The target is the cyanophage baseplate Pam3 plug gp18 domain-containing protein from Bacillales.

Target sequence: MEYIDIEKDLIPYRFDISLAEEMYTLEVHYNADYDFFTVDLELNGEILAVGEKLVYGMPIFYDIQDNRFPKVPIIPYDESEQQTEVNWKTLSESVFLYVIDEEGENTG

Starting minibinder: MSRRALRAYAKILMRVRALGRFPSPEELAEIVRRIGAEEESLEALRFLIEVYKREASGNERYRRMARLFEEAYEILEAQ

In silico complex, binder last:
Amino acid sequence: MEYIDIEKDLIPYRFDISLAEEMYTLEVHYNADYDFFTVDLELNGEILAVGEKLVYGMPIFYDIQDNRFPKVPIIPYDESEQQTEVNWKTLSESVFLYVIDEEGENTG
Amino acid sequence: MSRRALRAYAKILMRVRALGRFPSPEELAEIVRRIGAEEESLEALRFLIEVYKREASGNERYRRMARLFEEAYEILEAQ
């Protein structure tokens, strides 16, 4: 599985990324008071989402049914299945933002 | 949640996104059946119901997701 590499030492920062052939901008933030991360999403200069919390196993943006949002899910996950939290200690150490693409999807 | 459940869930999500609207529990259950990985999908649904319920305090979007997944899960179990 491919993942989005987050550079924790640079947070807060933004970067452009291609997701399902659309160019998005992600901006990553960290809340030190409660030890969690959020992401903002932009497309073509327009803000689509702000402050979406990174939660283990919960796909980012998928509770929003708007076809401008990425067509591939982004899911924080630990492939070793040892960690179940997204926080400073785990992000980019054991928990990564996996982009789960269309490979093997096409059964219908 | 296992890696196989994660992959099954991702397939479900991509089909839901393609609808461009919020599915009914019946529609979601049918998507799960067509994926052909029902056990992995049920594992994922159990996990996501717990996650969305935990995160739902003060978040109507997450409560709606939890309810959708829970109702679809009940449909799948009843067959």
């Amino acid at each position: 599985m491919e993942y989005i590499d987050i550079e924790k030492d640079l947070i807060p920062y933004r970067f452009d990324i291609s997701l399902a052939e659309e160019m998005y901008t992600l901006e990553v933030h960290y809340n030190a008071d409660y030890d969690f991360f959020t992401v903002d999403l932009e497309l073509n200069g327009e803000i689509l989402a702000v402050g979406e919390k990174l939660v283990y196993g919960m796909p980012i943006f998928y509770d929003i049914q708007d076809n401008r949002f990425p067509k591939v899910p982004i899911i924080p996950y630990d492939e070793s299945e040892q960690q179940t939290e997204v926080n400073w200690k785990t992000l980019s150490e054991s928990v990564f933002l996996y982009v789960i693409d269309e490979e093997g999807e096409n059964t219908g | 949640m296992s890696r196989r459940a994660l992959r099954a869930y991702a397939k479900i999500l991509m089909r839901v996104r393609a609808l461009g609207r919020f599915p009914s529990p019946e529609e979601l259950a049918e998507i799960v059946r067509r994926i052909g990985a029902e056990e992995e999908s049920l594992e994922a649904l159990r996990f996501l119901i717990e996650v969305y319920k935990r995160e739902a305090s003060g978040n109507e979007r997450y409560r709606r997701m939890a309810r959708l997944f829970e109702e679809a899960y009940e449909i799948l179990e009843a067959q």

All structures and binding outcomes here are computed predictions, not measurements.

In the starting design, the first parent, binder M1 makes a backbone hydrogen bond to target Y77, and S2 grazes it. R17, in helix 1, bonds to the backbone of target F61, I64 and D66. What is your call on M1Y/S2N/R17L: keep, cut, or indifferent?

Prediction: Cut; modelled binding worsens greatly. The binder shifts, Y1 and N2 only brush target E79, and L17 retains just target Y62. Lost hydrogen bonds may be responsible, but no mutation can be singled out.

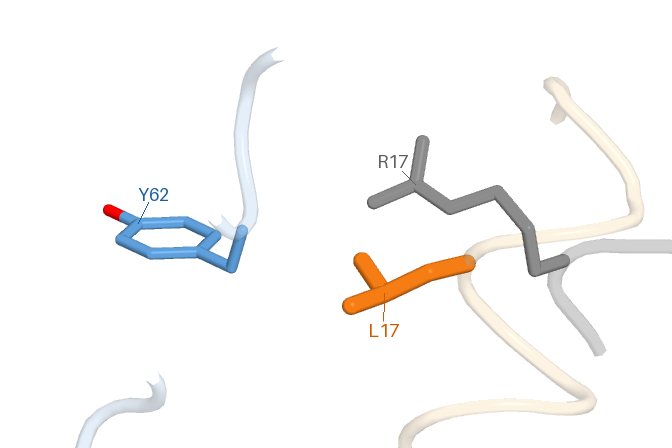
R17L near target Y62, with the old binder overlaid on the new pose, the old side chain gray, the new one orange and the target's residues blue. Here and below, any dashes link polar atoms that lie close in one sampled model; a bond that most other predictions lack is treated as absent in the text.

Binder Y62, in helix 4, rests against target M58 and D63. Does Y62M help or harm predicted binding?

Prediction: Neither, really, so the parent stays. Methionine reaches the same two residues, suggesting that this contact does not need an aromatic ring.

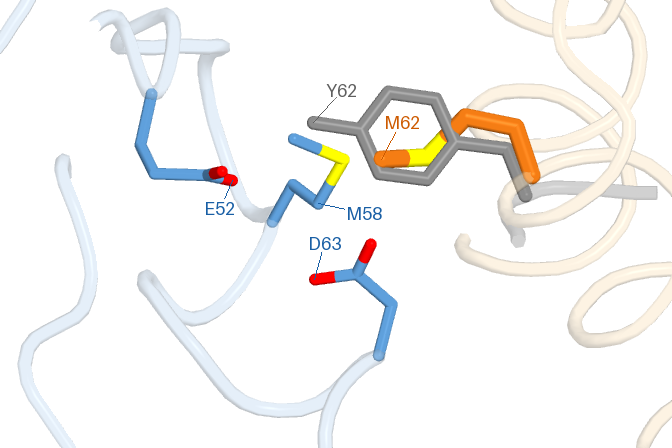
Binder mutation Y62M with target E52, M58 and D63.

In helix 1, binder L6 nestles among target M1, I75, Y77 and I100, and M14 meets target P73, D101 and E102. Y52, in helix 3, touches target M58. Is L6I/M14Q/Y52A expected to enhance or reduce affinity?

Prediction: It is expected to reduce it, and is dropped. I6 keeps only target Y77 and I100, while Q14 and A52 scarcely reach the target. Thinner nonpolar packing at any of the three sites could explain the loss.

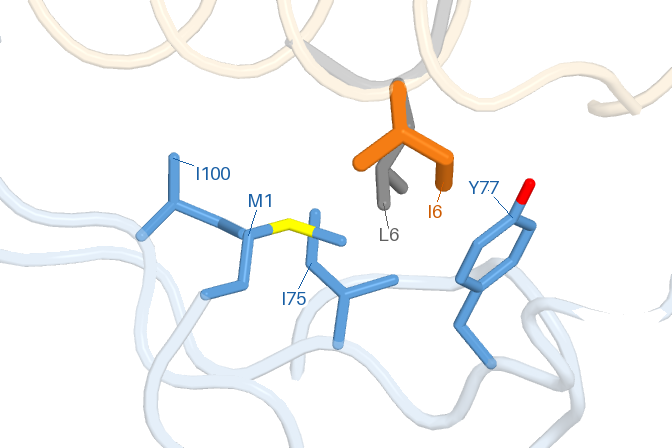
L6I among target M1, I75, Y77 and I100.

Binder Y9, in helix 1, lies on target P59 and I75, M14 on the target's P73 patch, and F47, in helix 3, on target Y56 and G57. Does Y9F/M14R/F47R gain or lose predicted affinity against the parent?

Prediction: Neither; computed affinity is conserved and the parent stands. F9 keeps both partners, R14 forms a salt bridge with target E102, and R47 has no lasting contact. Either the lost packing matters little or the gains offset it.

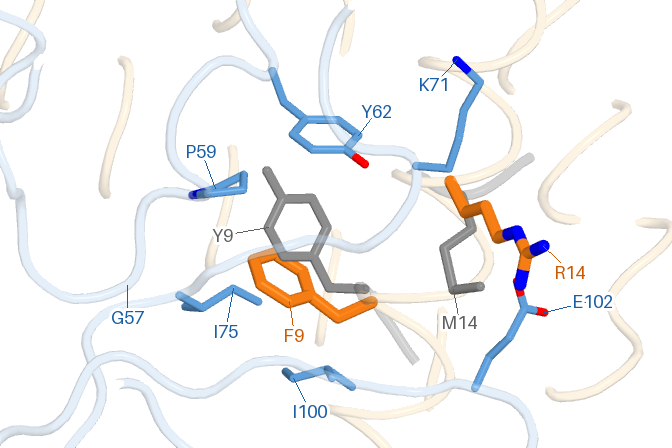
M14R and Y9F with target residues including P59, I75 and E102.

Binder R7, in helix 1, leans on target M1. Does R7L compromise modelled binding?

Prediction: No, it is predicted to be intact, and the parent is unchanged. Leucine only skims target M1 and I100, so the arginine appears to contribute little in this parent.

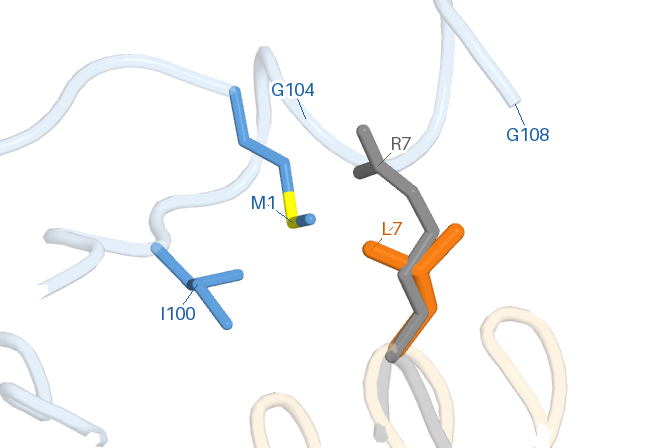
R7L with target M1, I100, G104 and G108.

Binder L13 sits within helix 1, against target P59 and Y62. Is L13P one to keep, one to cut, or indifferent?

Prediction: Cut; computed binding worsens. Proline touches both residues and adds target P73, but binder L6 loses target I75 and R17 loses target Y62. Lacking the amide hydrogen a helix uses, proline probably disturbs the placement of its neighbours.

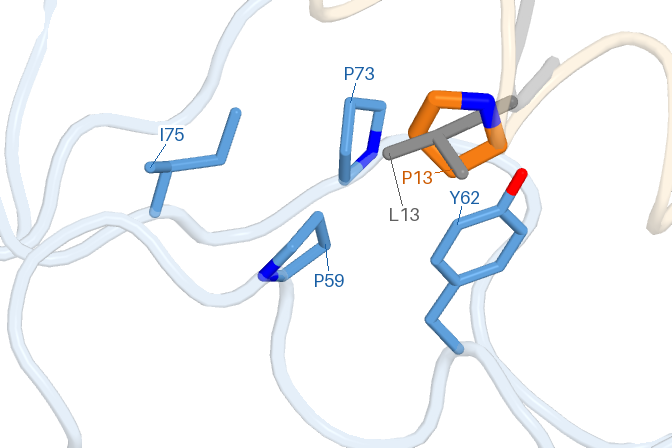
L13P beside target P59, Y62, P73 and I75.

Binder R3, early in helix 1, touches target M1, makes a backbone bond to Y77 and pairs with E79. Binder L6 occupies the target's I75 patch, and V51, in helix 3, meets target M58. Does R3L/L6I/V51A help or harm predicted binding?

Prediction: It helps, and this mutant becomes the parent. L3 gives up only the salt bridge, I6 contacts just target I75 and Y77, and A51 still reaches target M58. Binder R7 now forms a salt bridge with target E102, and V16 meets target Q65. These indirect gains may explain the improvement, though no single mutation can take the credit.

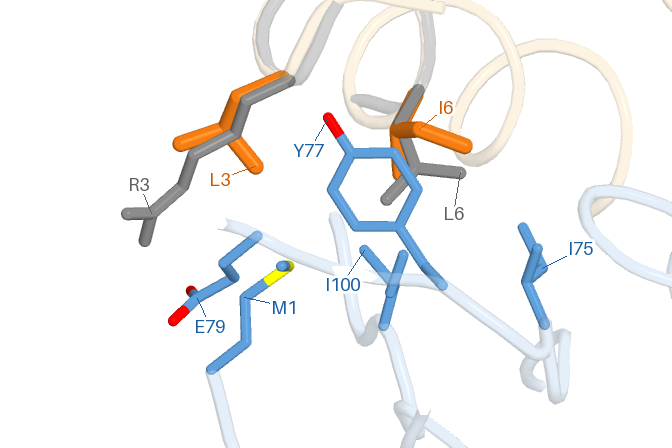
L6I and R3L with target M1, I75, Y77, E79 and I100.

Binder R17 now hydrogen-bonds to target Q65 and the backbone of F61, I64 and P70. Binder loop residue F22 covers target D63 to Q65, while R34, in helix 2, has no stable partner on the target. Does R17M/F22Q/R34E gain or lose modelled affinity?

Prediction: Neither; modelled affinity holds, and so does the parent. M17 settles on target K71, V72 and P73, Q22 touches target I64, and E34 stays unengaged. New packing and a backbone bond from binder R21 to target I64 may compensate for the arginine's lost bonds.

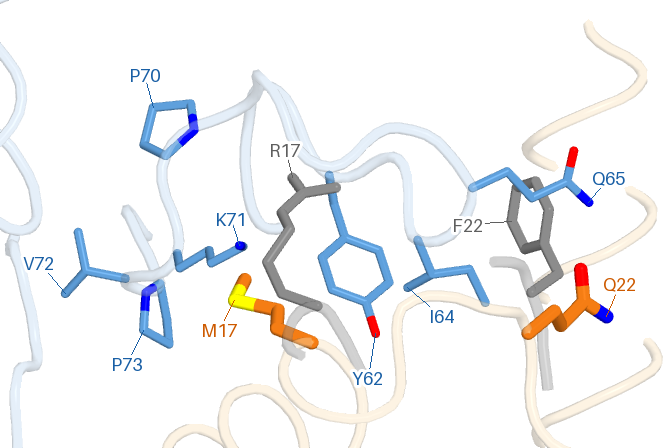
R17M and F22Q with target residues including I64, Q65, K71, V72 and P73.

Binder I6 contacts target I75 and Y77, Y9 contacts target P59 and I75, and F22 spans target D63 to Q65. Does I6L/Y9F/F22M compromise predicted binding?

Prediction: It doesn't; modelled binding strengthens, and all three mutations are carried forward. L6 regains target M1 and I100, F9 keeps target P59, and M22 lies on target Y62 and Q65. Binder S2 adds a backbone bond to target Y77. Leucine may fit this nonpolar patch better than isoleucine, but its effect is not isolated.

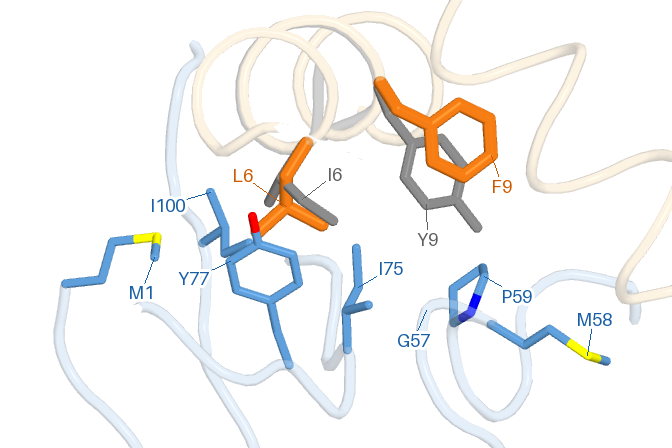
I6L and Y9F with target residues including M1, P59, I75, Y77 and I100.

Binder L48, in helix 3, presses against target M58. What is your call on L48N: keep, cut, or indifferent?

Prediction: Keep; computed binding improves greatly, making this the parent. N48 hydrogen-bonds to the backbone of target G57. Glycine leaves its backbone accessible, which probably suits a short amide side chain. Binder M1 also gains target G57, and V16 and R17 regain target Q65.

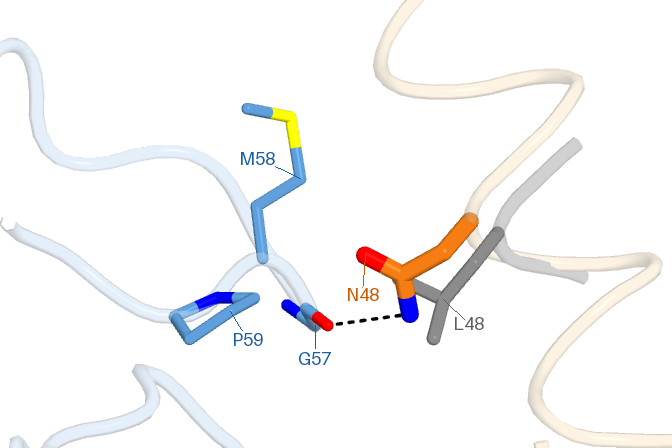
L48N beside target G57, M58 and P59.

With binder N48 bonded to the backbone of target G57, does N48M help or harm predicted binding?

Prediction: It harms it, so N48 stays. Methionine touches target G57 without the hydrogen bond. Since leucine and methionine both trail asparagine, the polar bond seems worth more here than nonpolar contact.

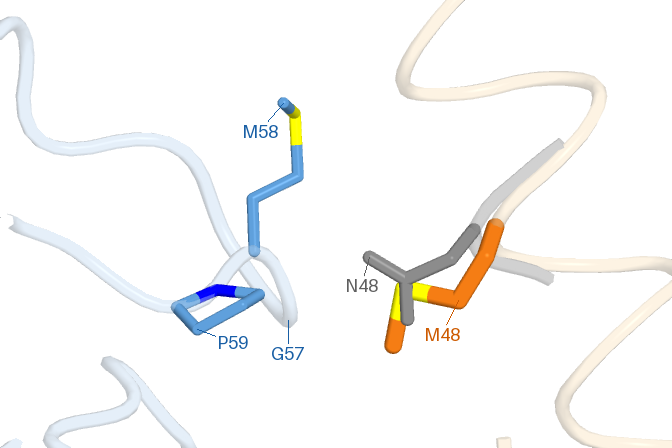
N48M beside target G57, M58 and P59.

Binder F47 lies against target Y56 and G57. Is F47W expected to enhance or reduce affinity?

Prediction: It is expected to do neither, and is not adopted. Tryptophan keeps both contacts, reaches target T84 and bonds to the backbone of target Y56. The contacts do not explain why these additions bring no benefit.

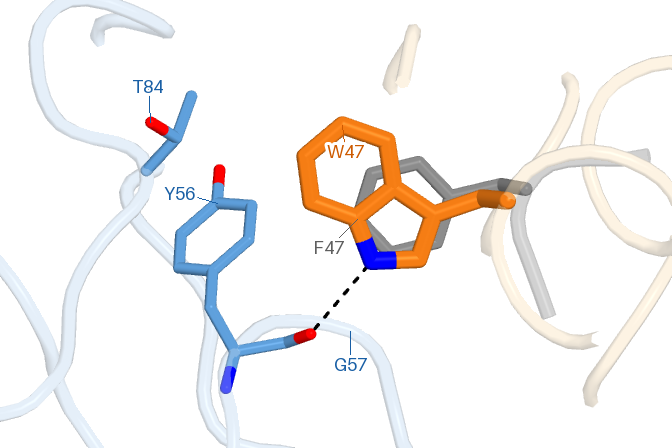
F47W with target Y56, G57 and T84.

Binder L6 fills the patch of target M1, I75, Y77 and I100. Binder R7 pairs with target E102, and I35, in helix 2, has no persistent target contact. Does L6G/R7H/I35F gain or lose predicted affinity?

Prediction: It loses a great deal and is discarded. G6 hardly reaches target I75, H7 trades the salt bridge for contact with target M1, and F35 stays unengaged. Emptying the patch with a helix-weakening glycine is a plausible cause, though the other mutations may contribute.

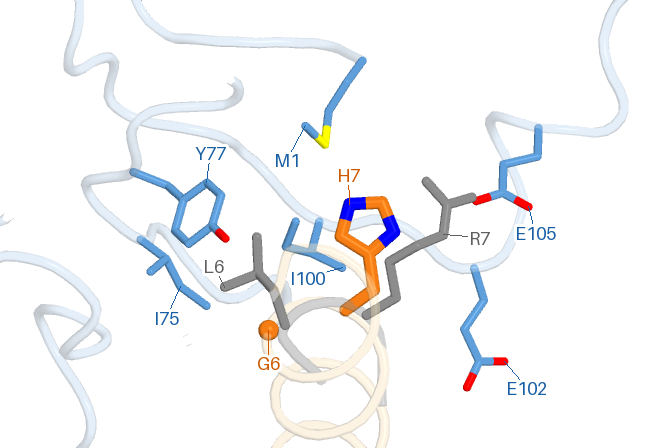
L6G and R7H with target residues including M1, I75, Y77, I100 and E102.

Binder L6 and R7 have those same contacts, while R15, also in helix 1, grazes target N106. Does L6R/R7M/R15K compromise modelled binding?

Prediction: Yes, severely, and the parent stays. R6 keeps only target I75 and Y77, M7 brushes target M1, and K15 has no lasting contact. A charge in the nonpolar patch and the missing bridge to target E102 are both likely costs.

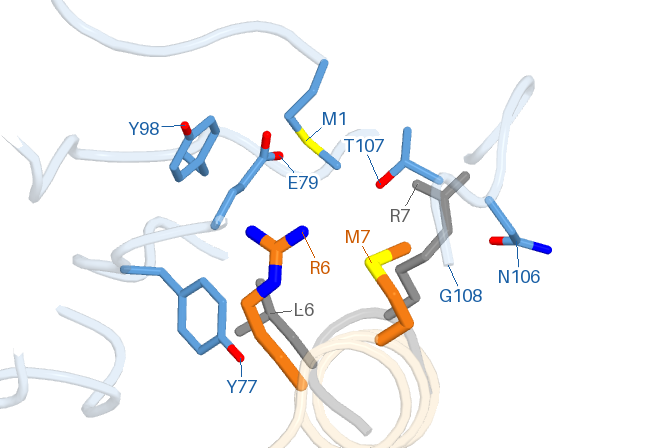
L6R and R7M with target residues including M1, Y77, E79 and N106.

Binder S2 makes a backbone bond to target Y77. L13 sits among target P59, Y62 and P73, with a backbone bond to that tyrosine, and binder M14 meets target P73, D101 and E102. For S2Y/L13V/M14N, is it keep, cut, or indifferent?

Prediction: Cut; predicted binding falls sharply. Y2 and V13 both lose their hydrogen bonds, although V13 keeps its three neighbours. N14 bonds to target E102, but binder R7 loses its bridge there. Valine and asparagine are also poorer helix formers, so several causes may combine.

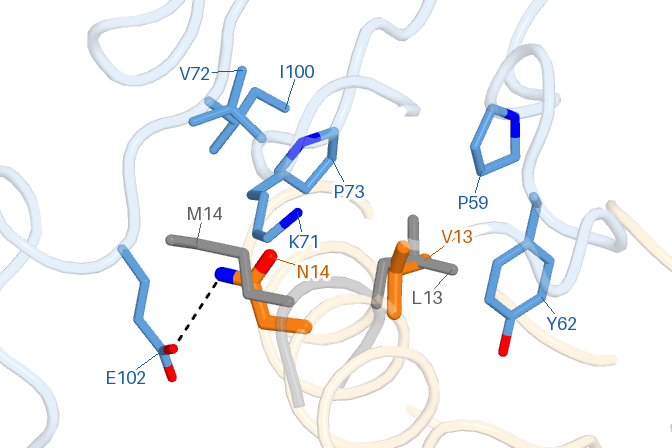
M14N and L13V with target residues including P59, Y62, P73 and E102.

Binder L13 again starts among target P59, Y62 and P73. Does L13D alone help or harm predicted binding?

Prediction: It harms it badly, and L13 stays. Aspartate has the same neighbours but loses the backbone bond to target Y62. Two prolines and an aromatic ring probably offer little compensation for taking a carboxylate out of water.

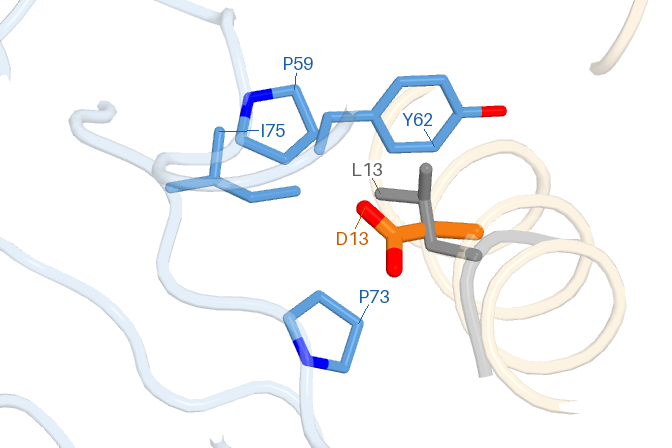
L13D beside target P59, Y62, P73 and I75.

Binder M1 touches target G57 and makes a backbone bond to target Y77, M22 covers target D63 to Q65, and Y52 rests on target M58. Is M1Y/M22Q/Y52L expected to enhance or reduce affinity?

Prediction: It is expected to reduce it greatly, and is dropped. Y1 keeps its contacts and adds a bond to the backbone of target G57, and L52 still meets target M58. However, Q22 merely grazes target Q65, and binder R7 loses target E102. These losses may matter, but glutamine at 22 is tolerated in an earlier mutant, so the cause is unresolved.

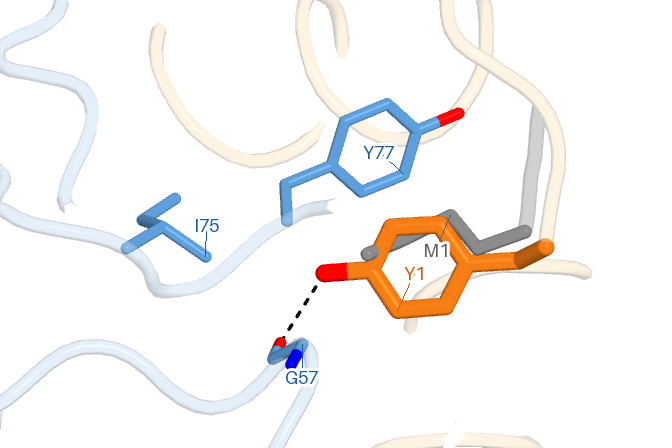
Binder mutation M1Y with target G57, I75 and Y77.

The best design carries R3L/Y9F/F22M/L48N/V51A. It is predicted to bind far better than the start, with a confidently modelled interface.

Final sequence: MSLRALRAFAKILMRVRALGRMPSPEELAEIVRRIGAEEESLEALRFNIEAYKREASGNERYRRMARLFEEAYEILEAQ

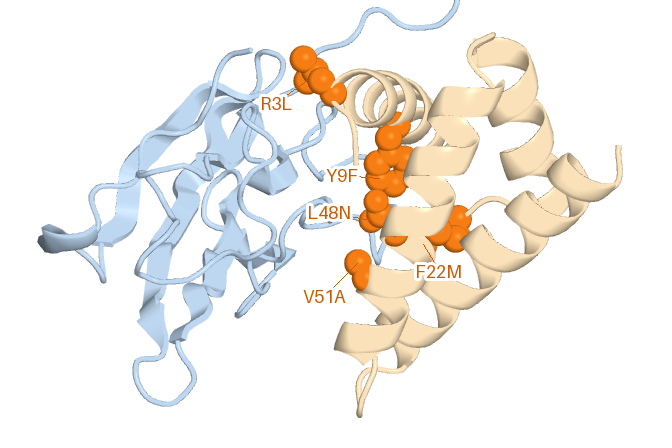
The whole final complex, with the target pale blue, the binder pale orange and side chains that differ from the start as orange spheres.

The predictions favor a binder that lays a nonpolar face of helix 1 on the target and adds well-placed polar bonds. The clearest preferences are leucine at 13, against target P59, Y62 and P73, and asparagine at 48, bonding to the backbone of target G57. Combined mutations give weaker support to leucine at 6, on target M1, I75, Y77 and I100, and to arginine at 7 where it can reach target E102.

The best design also ties its first three residues to target Y77 through backbone bonds, sets R17 and M22 against the target loop around Q65, and places Y52 on target M58. Binder positions 47 and 62 appear more forgiving. The predictions argue against proline or aspartate at 13 and leucine or methionine at 48. Less certainly, because they only occur alongside other mutations, they disfavor glycine or arginine at 6, tyrosine at 1, amides at 14 and smaller side chains at 52.